# A nanobody against UDP-glucose 4-epimerase

The starting design is a 125-residue nanobody (VHH) that sits across a largely hydrophobic surface of helices and strands on a Bacteroidota UDP-glucose 4-epimerase. Every structure and binding effect here is inferred by computation, and none is measured.

Target sequence, possibly just part of the enzyme: MNKANILVTGGLGYIGSHTSVELINNGYNVTIVDSLINSEKFILERIEKITGKKIPFYEFDITNYKKTSECFKENNFDFVIHFAALNQLMSQLNILIST

Starting design: QVQLQESGGGLVQAGGSLRLSCAASGRTSGISLMGWFRQAPGKEREFVATIILLISPAYYTDSVKGRFTISRDNAKNTVYLQMNSLKPDDTAVYYCAALISFVDTDVNLSTDFYWGQGTQVTVSS

Computed backbone of the complex, before any changes:
Amino acid sequence: MNKANILVTGGLGYIGSHTSVELINNGYNVTIVDSLINSEKFILERIEKITGKKIPFYEFDITNYKKTSECFKENNFDFVIHFAALNQLMSQLNILIST
Amino acid sequence: QVQLQESGGGLVQAGGSLRLSCAASGRTSGISLMGWFRQAPGKEREFVATIILLISPAYYTDSVKGRFTISRDNAKNTVYLQMNSLKPDDTAVYYCAALISFVDTDVNLSTDFYWGQGTQVTVSS
């Protein structure tokens, strides 16, 4: 059964990675975008090990319009969870979420 | 446009409890998460808790873990913050926030944060 295609931006951060695991375990198709500014690539491998699923991953800053447009054209996303925007908001408020 | 209305704030003794509510209305179909922030006098607004609406995992700042619980009503675009074991340091205006993300006709990601007016929580010693 096909479930919705979900884009998770900031998906290798603390909230994003935990949420990506939950989405995959609930049968959603997840694609991750992360710039790796405040996260590490090995988190992707951990998500894949926990879920048993290969996860499409793009390394770029979502504010890059060209790369974002290409990513959206290559995929049929039904929903976006934009943790990169949440993380940016918290940085502007001088608040950091620690693991 | 989305409108957020908080309620449930008030004055409470240390060790007490309060339950905040936030009702979302208007164009709510794109809300991906809702959450609570707080602002004490003379401080910056800080994150408290968030819930991801699609599947309801919740995340908390460290200072409230084990004391605060965020939840949602499946039938409504309403979230709650149950605040137990309240401390004077929890005194703040509590703001509800919602994040909406959507793709416009030009395949652009658009993201809007919406804020409520805030509800005062005062914890006396």
């Amino acid at each position: 059964m096909n479930k919705a295609n979900i884009l998770v931006t900031g998906g290798l951060g603390y909230i994003g990675s935990h949420t990506s695991v939950e989405l995959i375990n609930n049968g959603y198709n997840v694609t991750i975008v992360d710039s790796l500014i405040n996260s590490e690539k090995f988190i992707l491998e951990r998500i894949e090990k926990i879920t048993g699923k290969k996860i499409p991953f793009y390394e770029f800053d979502i504010t890059n319009y060209k790369k974002t447009s290409e990513c959206f054209k290559e995929n049929n996303f039904d929903f976006v969870i934009h943790f990169a925007a949440l993380n940016q908001l918290m940085s502007q408020l001088n608040i950091l979420i620690s693991t | 446009q989305v409108q957020l209305q908080e309620s449930g704030g008030g004055l409470v003794q240390a060790g007490g409890s309060l339950r905040l509510s936030c009702a979302a209305s208007g164009r709510t179909s794109g809300i991906s998460l809702m959450g609570w922030f707080r602002q004490a006098p003379g401080k910056e607004r800080e994150f408290v808790a968030t819930i991801i609406l699609l599947i309801s995992p919740a995340y908390y700042t460290d200072s409230v873990k084990g004391r605060f619980t965020i939840s949602r009503d499946n039938a409504k675009n309403t979230v709650y913050l149950q605040m137990n074991s309240l401390k004077p340091d929890d005194t703040a205006v509590y703001y509800c926030a919602a994040l909406i993300s959507f793709v416009d006709t030009d395949v652009n990601l658009s993201t809007d944060f919406y804020w409520g007016q805030g509800t005062q929580v005062t914890v006396s010693s």

Numbering is sequential along each chain, with no antibody scheme. CDR1 rests on target I81 and F83, and CDR2 follows the target helix from I15 to N26. CDR3 covers target F72, V80 and H82 and extends to L86 and L89, while the framework meets target L89, M90 and L93. All mutations are in the binder, and each mutant is built on and compared with the running best.

## Contacts across the three loops

Upon P57L+V103I, the complex is predicted to form more readily. In CDR2, P57 only grazes target T19, whereas L57 lies against T19 and E22. In CDR3, I103 keeps valine's contact with target F72 and adds V80. Binder I55 loses target Y28. Better nonpolar coverage at either site could explain the gain, and both mutations carry forward.

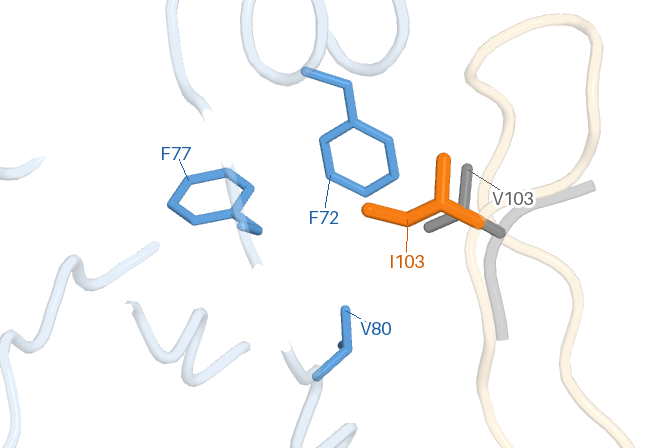
V103I beside target F72, F77 and V80, with the old side chain gray, the new one orange and target residues blue. Here and below, any dashes link polar atoms that lie close in one sampled model; a bond that most other predictions lack is treated as absent in the text.

The L54A+F113Y mutant is predicted to bind far worse and is dropped. In the running best, CDR2's L54 nestles among target I6, L23 and Y28, and CDR3's F113 covers target A85, L86 and L89. The mutant cannot be placed reliably. Alanine may leave a cavity, or tyrosine may bury a hydroxyl without a partner.

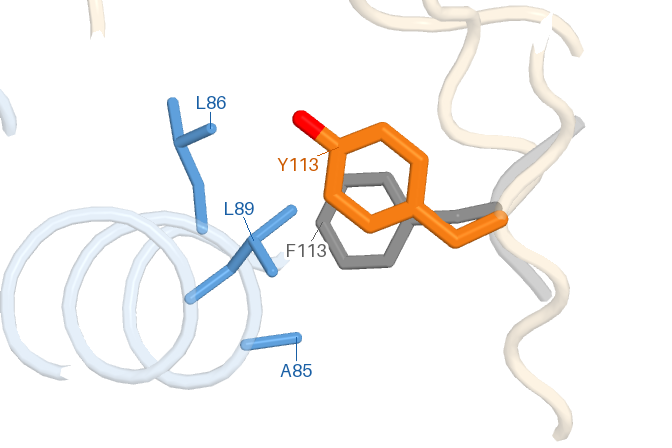
F113Y beside target A85, L86 and L89.

For L33V+I52Y, computed affinity is far lower, and neither mutation is kept. Beforehand, CDR1's L33 and CDR2's I52 share target F83, with I52 also touching T19. No dependable binding geometry emerges afterward, so a valine too short or a tyrosine too bulky remains a guess.

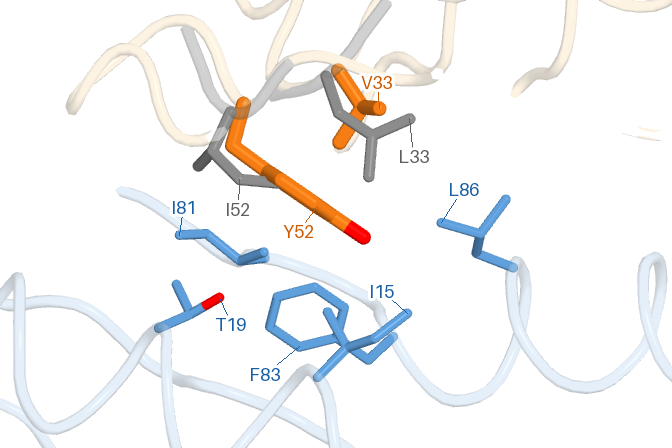
I52Y and L33V with target I15, T19, I81, F83 and L86.

Upon S32T+L33F, the modelled complex forms less readily, so the running best stands. Binder S32 lies against target F79 and I81, but T32 merely brushes V80. Position 33 trades target F83 for I81 and L86. The added bulk may shift how CDR1 sits on the strand.

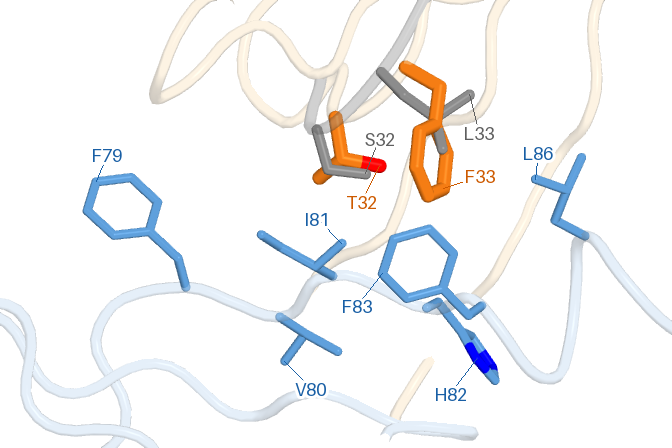
L33F and S32T with target F79, V80, I81, H82, F83 and L86.

The L57R+F113G mutant is expected to bind far worse and is discarded. Its placement is uncertain, leaving only the old contacts to reason from. Glycine removes the ring covering target A85, L86 and L89. Arginine might pair with target E22, which L57 touches along with T19, but any such benefit fails to rescue the pair.

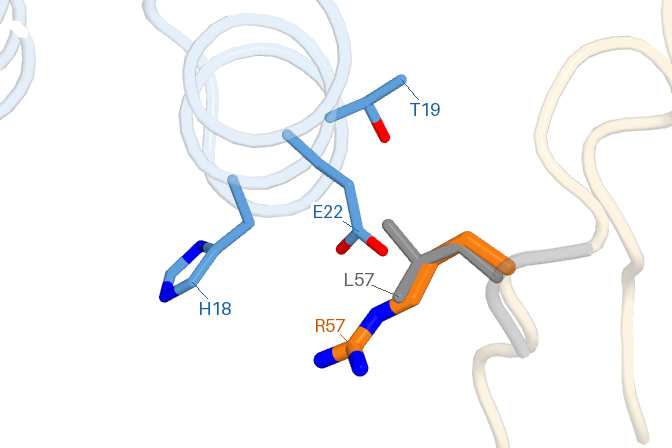
L57R beside target H18, T19 and E22.

For L54V+Y59T, predicted affinity is far lower, and the running best is unchanged. No trustworthy complex results. Valine shortens the side chain that reaches target I6, L23 and Y28. In CDR2, Y59 leans on target I15 and H18 and hydrogen-bonds to I15 and T19, a span that threonine probably cannot cover.

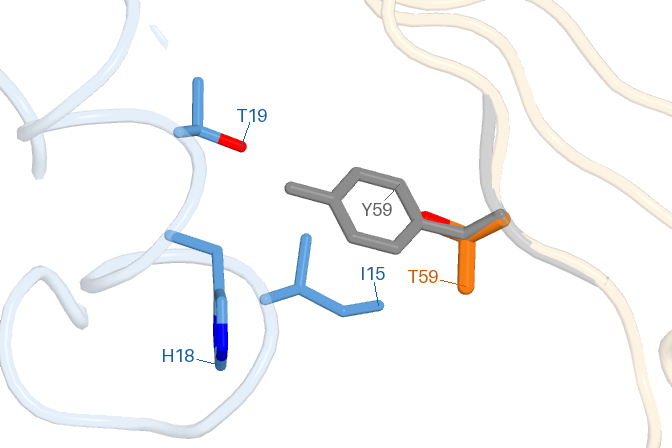
Y59T, laid onto the earlier design's pose, with target I15, H18 and T19.

## CDR2 and the patch around target F72

Upon I55V+V107N, the complex is predicted to form more readily, and both mutations join the running best. In CDR2, V55 touches target E22 and L23, as isoleucine does. In CDR3, N107 retains target F72 and K73. An amide may suit the lysine's surroundings better than valine, but the unchanged contacts do not explain the gain.

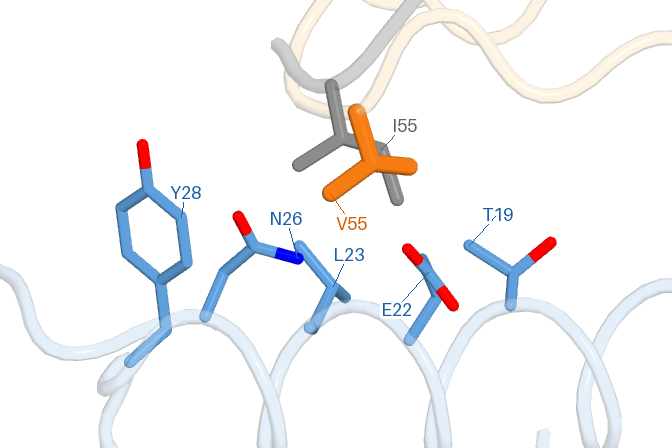
I55V beside target T19, E22, L23, N26 and Y28.

The L54I+I103L mutant binds far worse in the model and is set aside. Of target I6, L23, Y28 and F79, position 54 keeps only Y28. Position 103 holds target F72 but loses F77 and V80, and binder L109 loses F72. Both swaps preserve size and hydrophobicity, which suggests that branching matters at one or both sites.

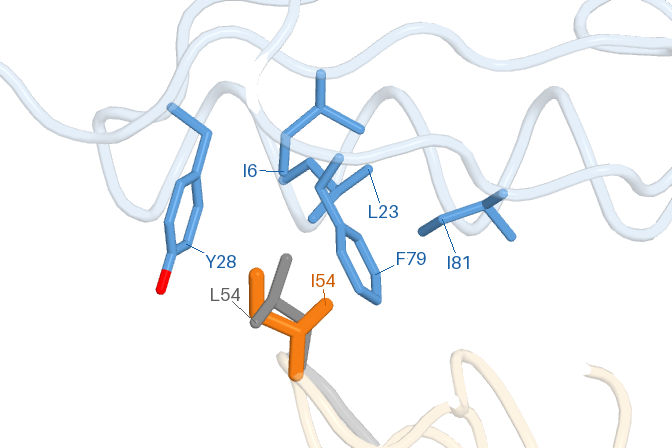
L54I among target I6, L23, Y28, F79 and I81.

For the reversion L57P+I103V, computed affinity is lower, so L57 and I103 stay. Proline gives up target T19, and valine gives up target F77 and V80. Binder V55 shifts from target E22 to N26 and Y28, and binder Y59 loses its hydrogen bond to the target I15 backbone. This supports the earlier gain without separating its two mutations.

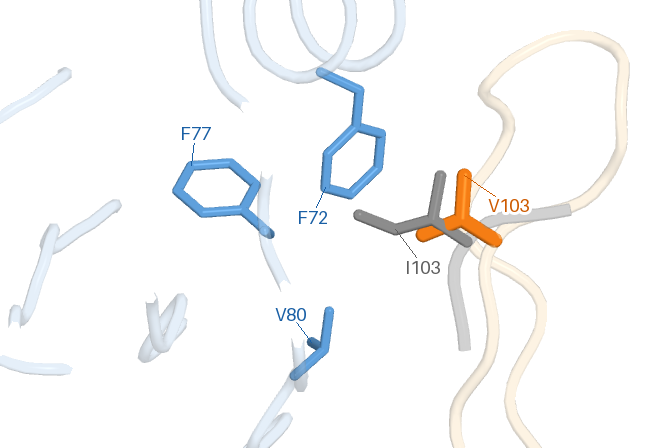
I103V beside target F72, F77 and V80.

Upon L33I+N107V, the complex is expected to form less readily, and the pair is dropped. I33 keeps target F83 and adds I81, while V107 keeps target F72 but loses K73. The cost may lie in losing the amide or in branching at position 33. An added contact evidently guarantees nothing.

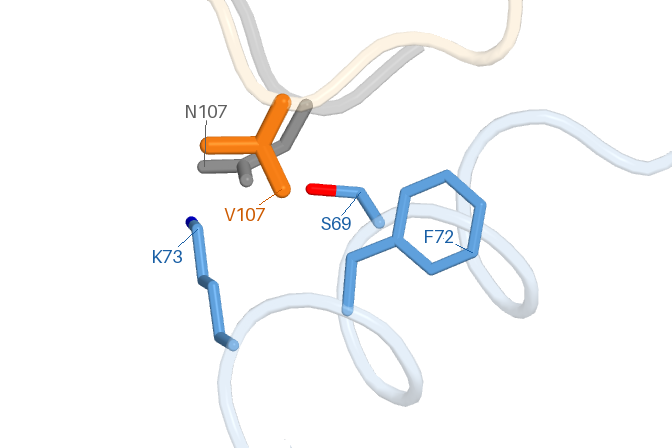
N107V beside target S69, F72 and K73.

## The target strand from F79 to H82

The L109F+T111V mutant is predicted to bind worse and is not kept. In CDR3, L109 fits among target I62, F72, V80 and H82, and phenylalanine loses I62 despite its size. Nearby, position 111 stays on target H82 while exchanging its hydroxyl for a methyl. Either the ring's shape or the lost polarity could be responsible.

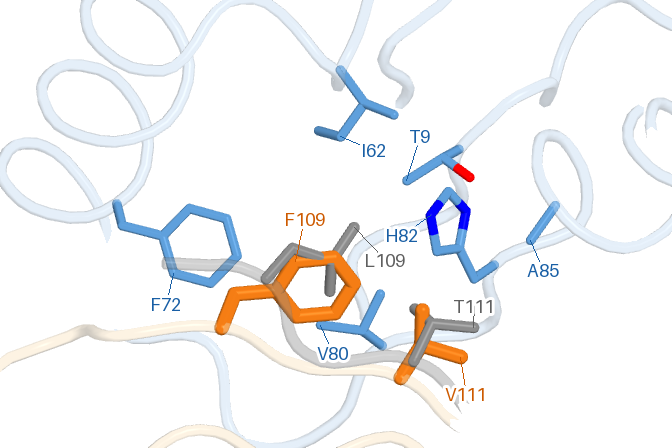
L109F and T111V with target T9, I62, F72, V80, H82 and A85.

For S29P+L109F, modelled affinity is lower, leaving the running best in place. Proline removes CDR1's faint touch from position 29 to target F79. F109 retains all of leucine's partners this time, but binder N107 loses target F72. Both setbacks cast suspicion on L109F, although neither isolates it.

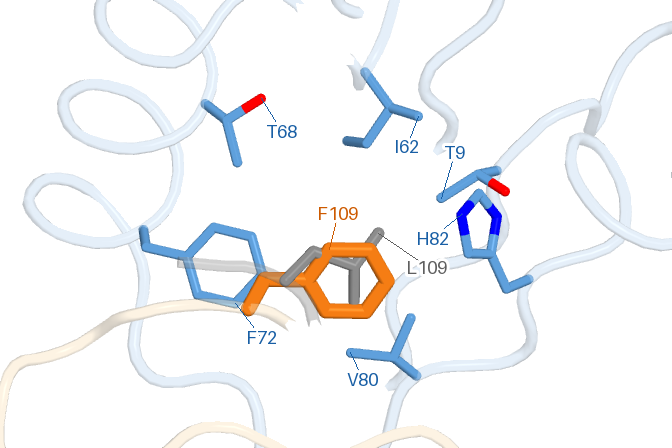
L109F among target T9, I62, T68, F72, V80 and H82.

Upon I31M+T111S, the complex is predicted to form more readily, and this becomes the running best. In CDR1, M31 only skims target F79, as I31 does. S111 keeps threonine's contact with target H82, and framework E44 loses target I97. These contacts offer no clear reason for the improvement.

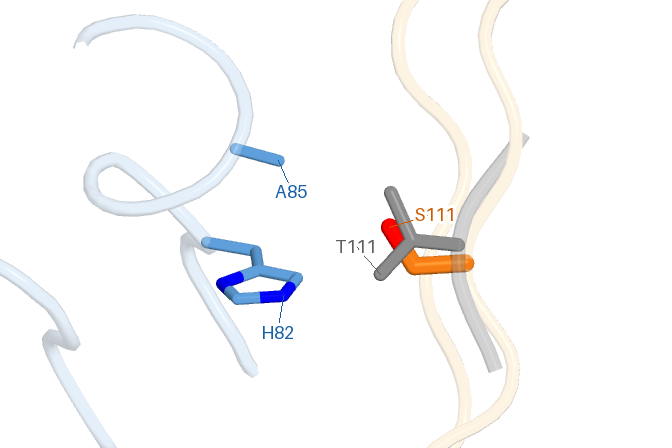
T111S beside target H82 and A85.

## The target helices around L86 and H18

The L33I+F113L mutant is expected to bind worse and is discarded. L33 now just grazes target F83 and L86, while I33 settles against both and I81. L113, however, keeps only target L89, losing A85 and L86. Despite gains elsewhere, binder I52 also loses target T19, and binder Y59 loses target H18 and its backbone bond to I15. Leucine may be too small to replace the ring at 113.

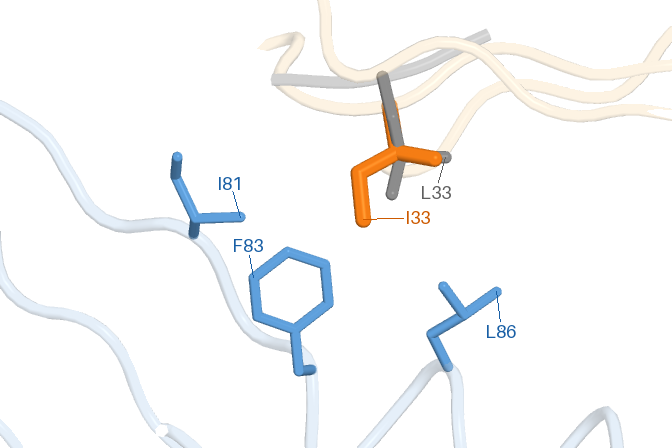
L33I beside target I81, F83 and L86.

For L57D+F113W, predicted affinity is lower, and neither mutation carries forward. D57 puts a negative charge close to target E22, where leucine is neutral. W113 retains target L86 and L89 but loses A85, which binder L99 picks up. Binder I52 and Y59 also shed contacts. Charge repulsion and an oversized ring are both plausible causes.

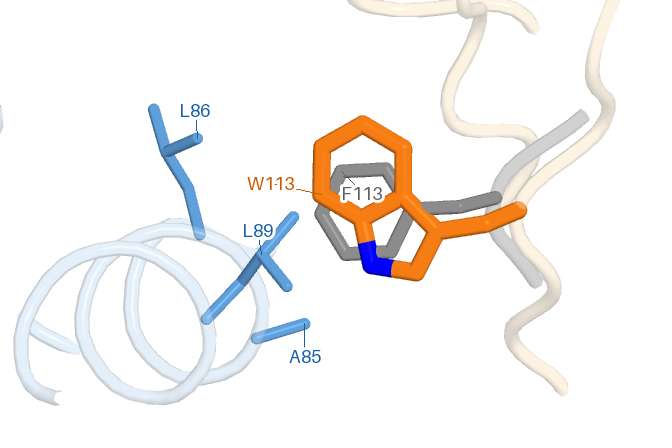
F113W beside target A85, L86 and L89.

Upon G30L+Y59F, the modelled complex forms about as readily, so the running best stays. Position 30 in CDR1 remains at the fringe of target F79. F59 loses the hydrogen bonds to target I15 and T19 but still lies against Y14, I15 and H18. The ring may matter more than the hydroxyl, though new contacts from binder L57 to target H18 and T19 could be compensating.

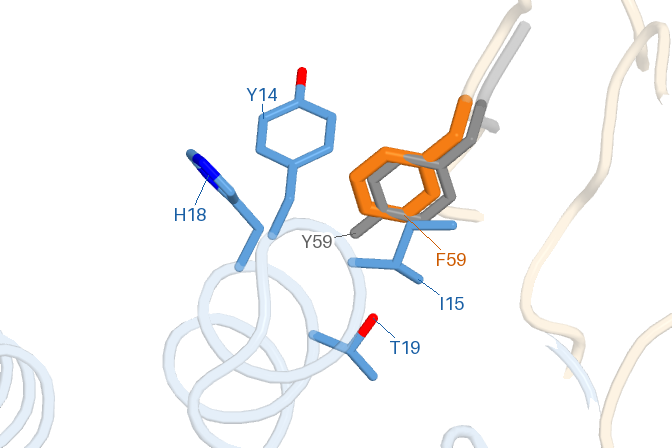
Y59F beside target Y14, I15, H18 and T19.

The Y59R+D106E mutant is predicted to bind far worse and is dropped. R59 touches and hydrogen-bonds to target H18 but abandons Y14, I15 and T19. In CDR3, position 106 swaps a glancing contact with target S69 for one with Y65. The framework shifts too: F37 moves from target L89 and L93 to M90 and I95, and F47 loses M90. Removing the aromatic ring seems the likelier cause.

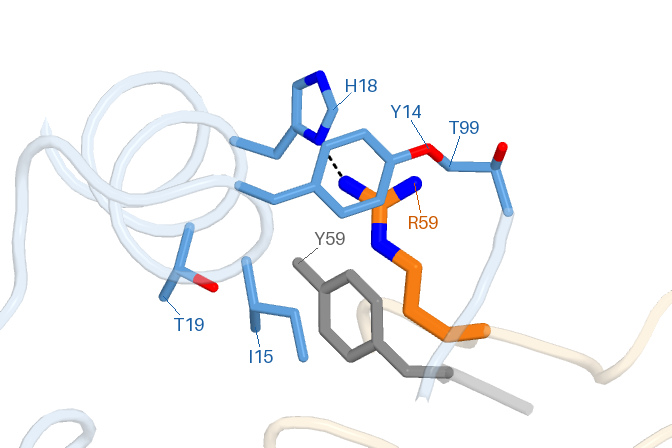
Y59R with target Y14, I15, H18, T19 and T99.

## The whole interface

The best design overall carries I31M+I55V+P57L+V103I+V107N+T111S. It is predicted to bind far better than the start, with a confidently modelled interface.

Final design: QVQLQESGGGLVQAGGSLRLSCAASGRTSGMSLMGWFRQAPGKEREFVATIILLVSLAYYTDSVKGRFTISRDNAKNTVYLQMNSLKPDDTAVYYCAALISFIDTDNNLSSDFYWGQGTQVTVSS

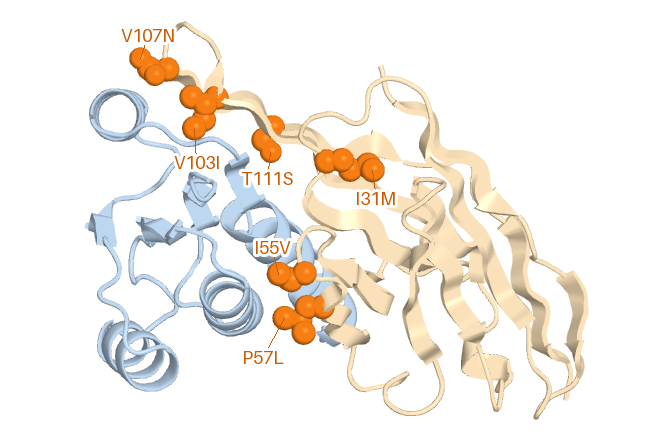
The final complex, with the target pale blue, the binder pale orange and side chains that differ from the start as orange spheres.

The predictions favor closely fitted hydrophobic side chains, although paired mutations make each single-position preference an inference. In CDR2, they favor leucine at 54 against target I6, L23 and F79, and tyrosine or phenylalanine at 59 against target Y14, I15 and H18. Binder I52, V55 and L57 provide uncharged, aliphatic cover along the same helix.

In CDR3, they favor isoleucine at 103 and leucine at 109 around target F72 and V80, and phenylalanine at 113 over target A85, L86 and L89. Small polar residues suit 107, beside target K73, and 111, beside target H82. CDR1 keeps S32 and L33, while framework F37, F47 and W115 supply aromatic cover for target L89, M90 and L93.

The predictions argue against shortening or rebranching binder positions 33 and 54, enlarging 52 or 109, placing charge or proline at 57, removing the ring at 59, and replacing F113 even with another aromatic. On this surface, side-chain shape appears to matter as much as hydrophobicity.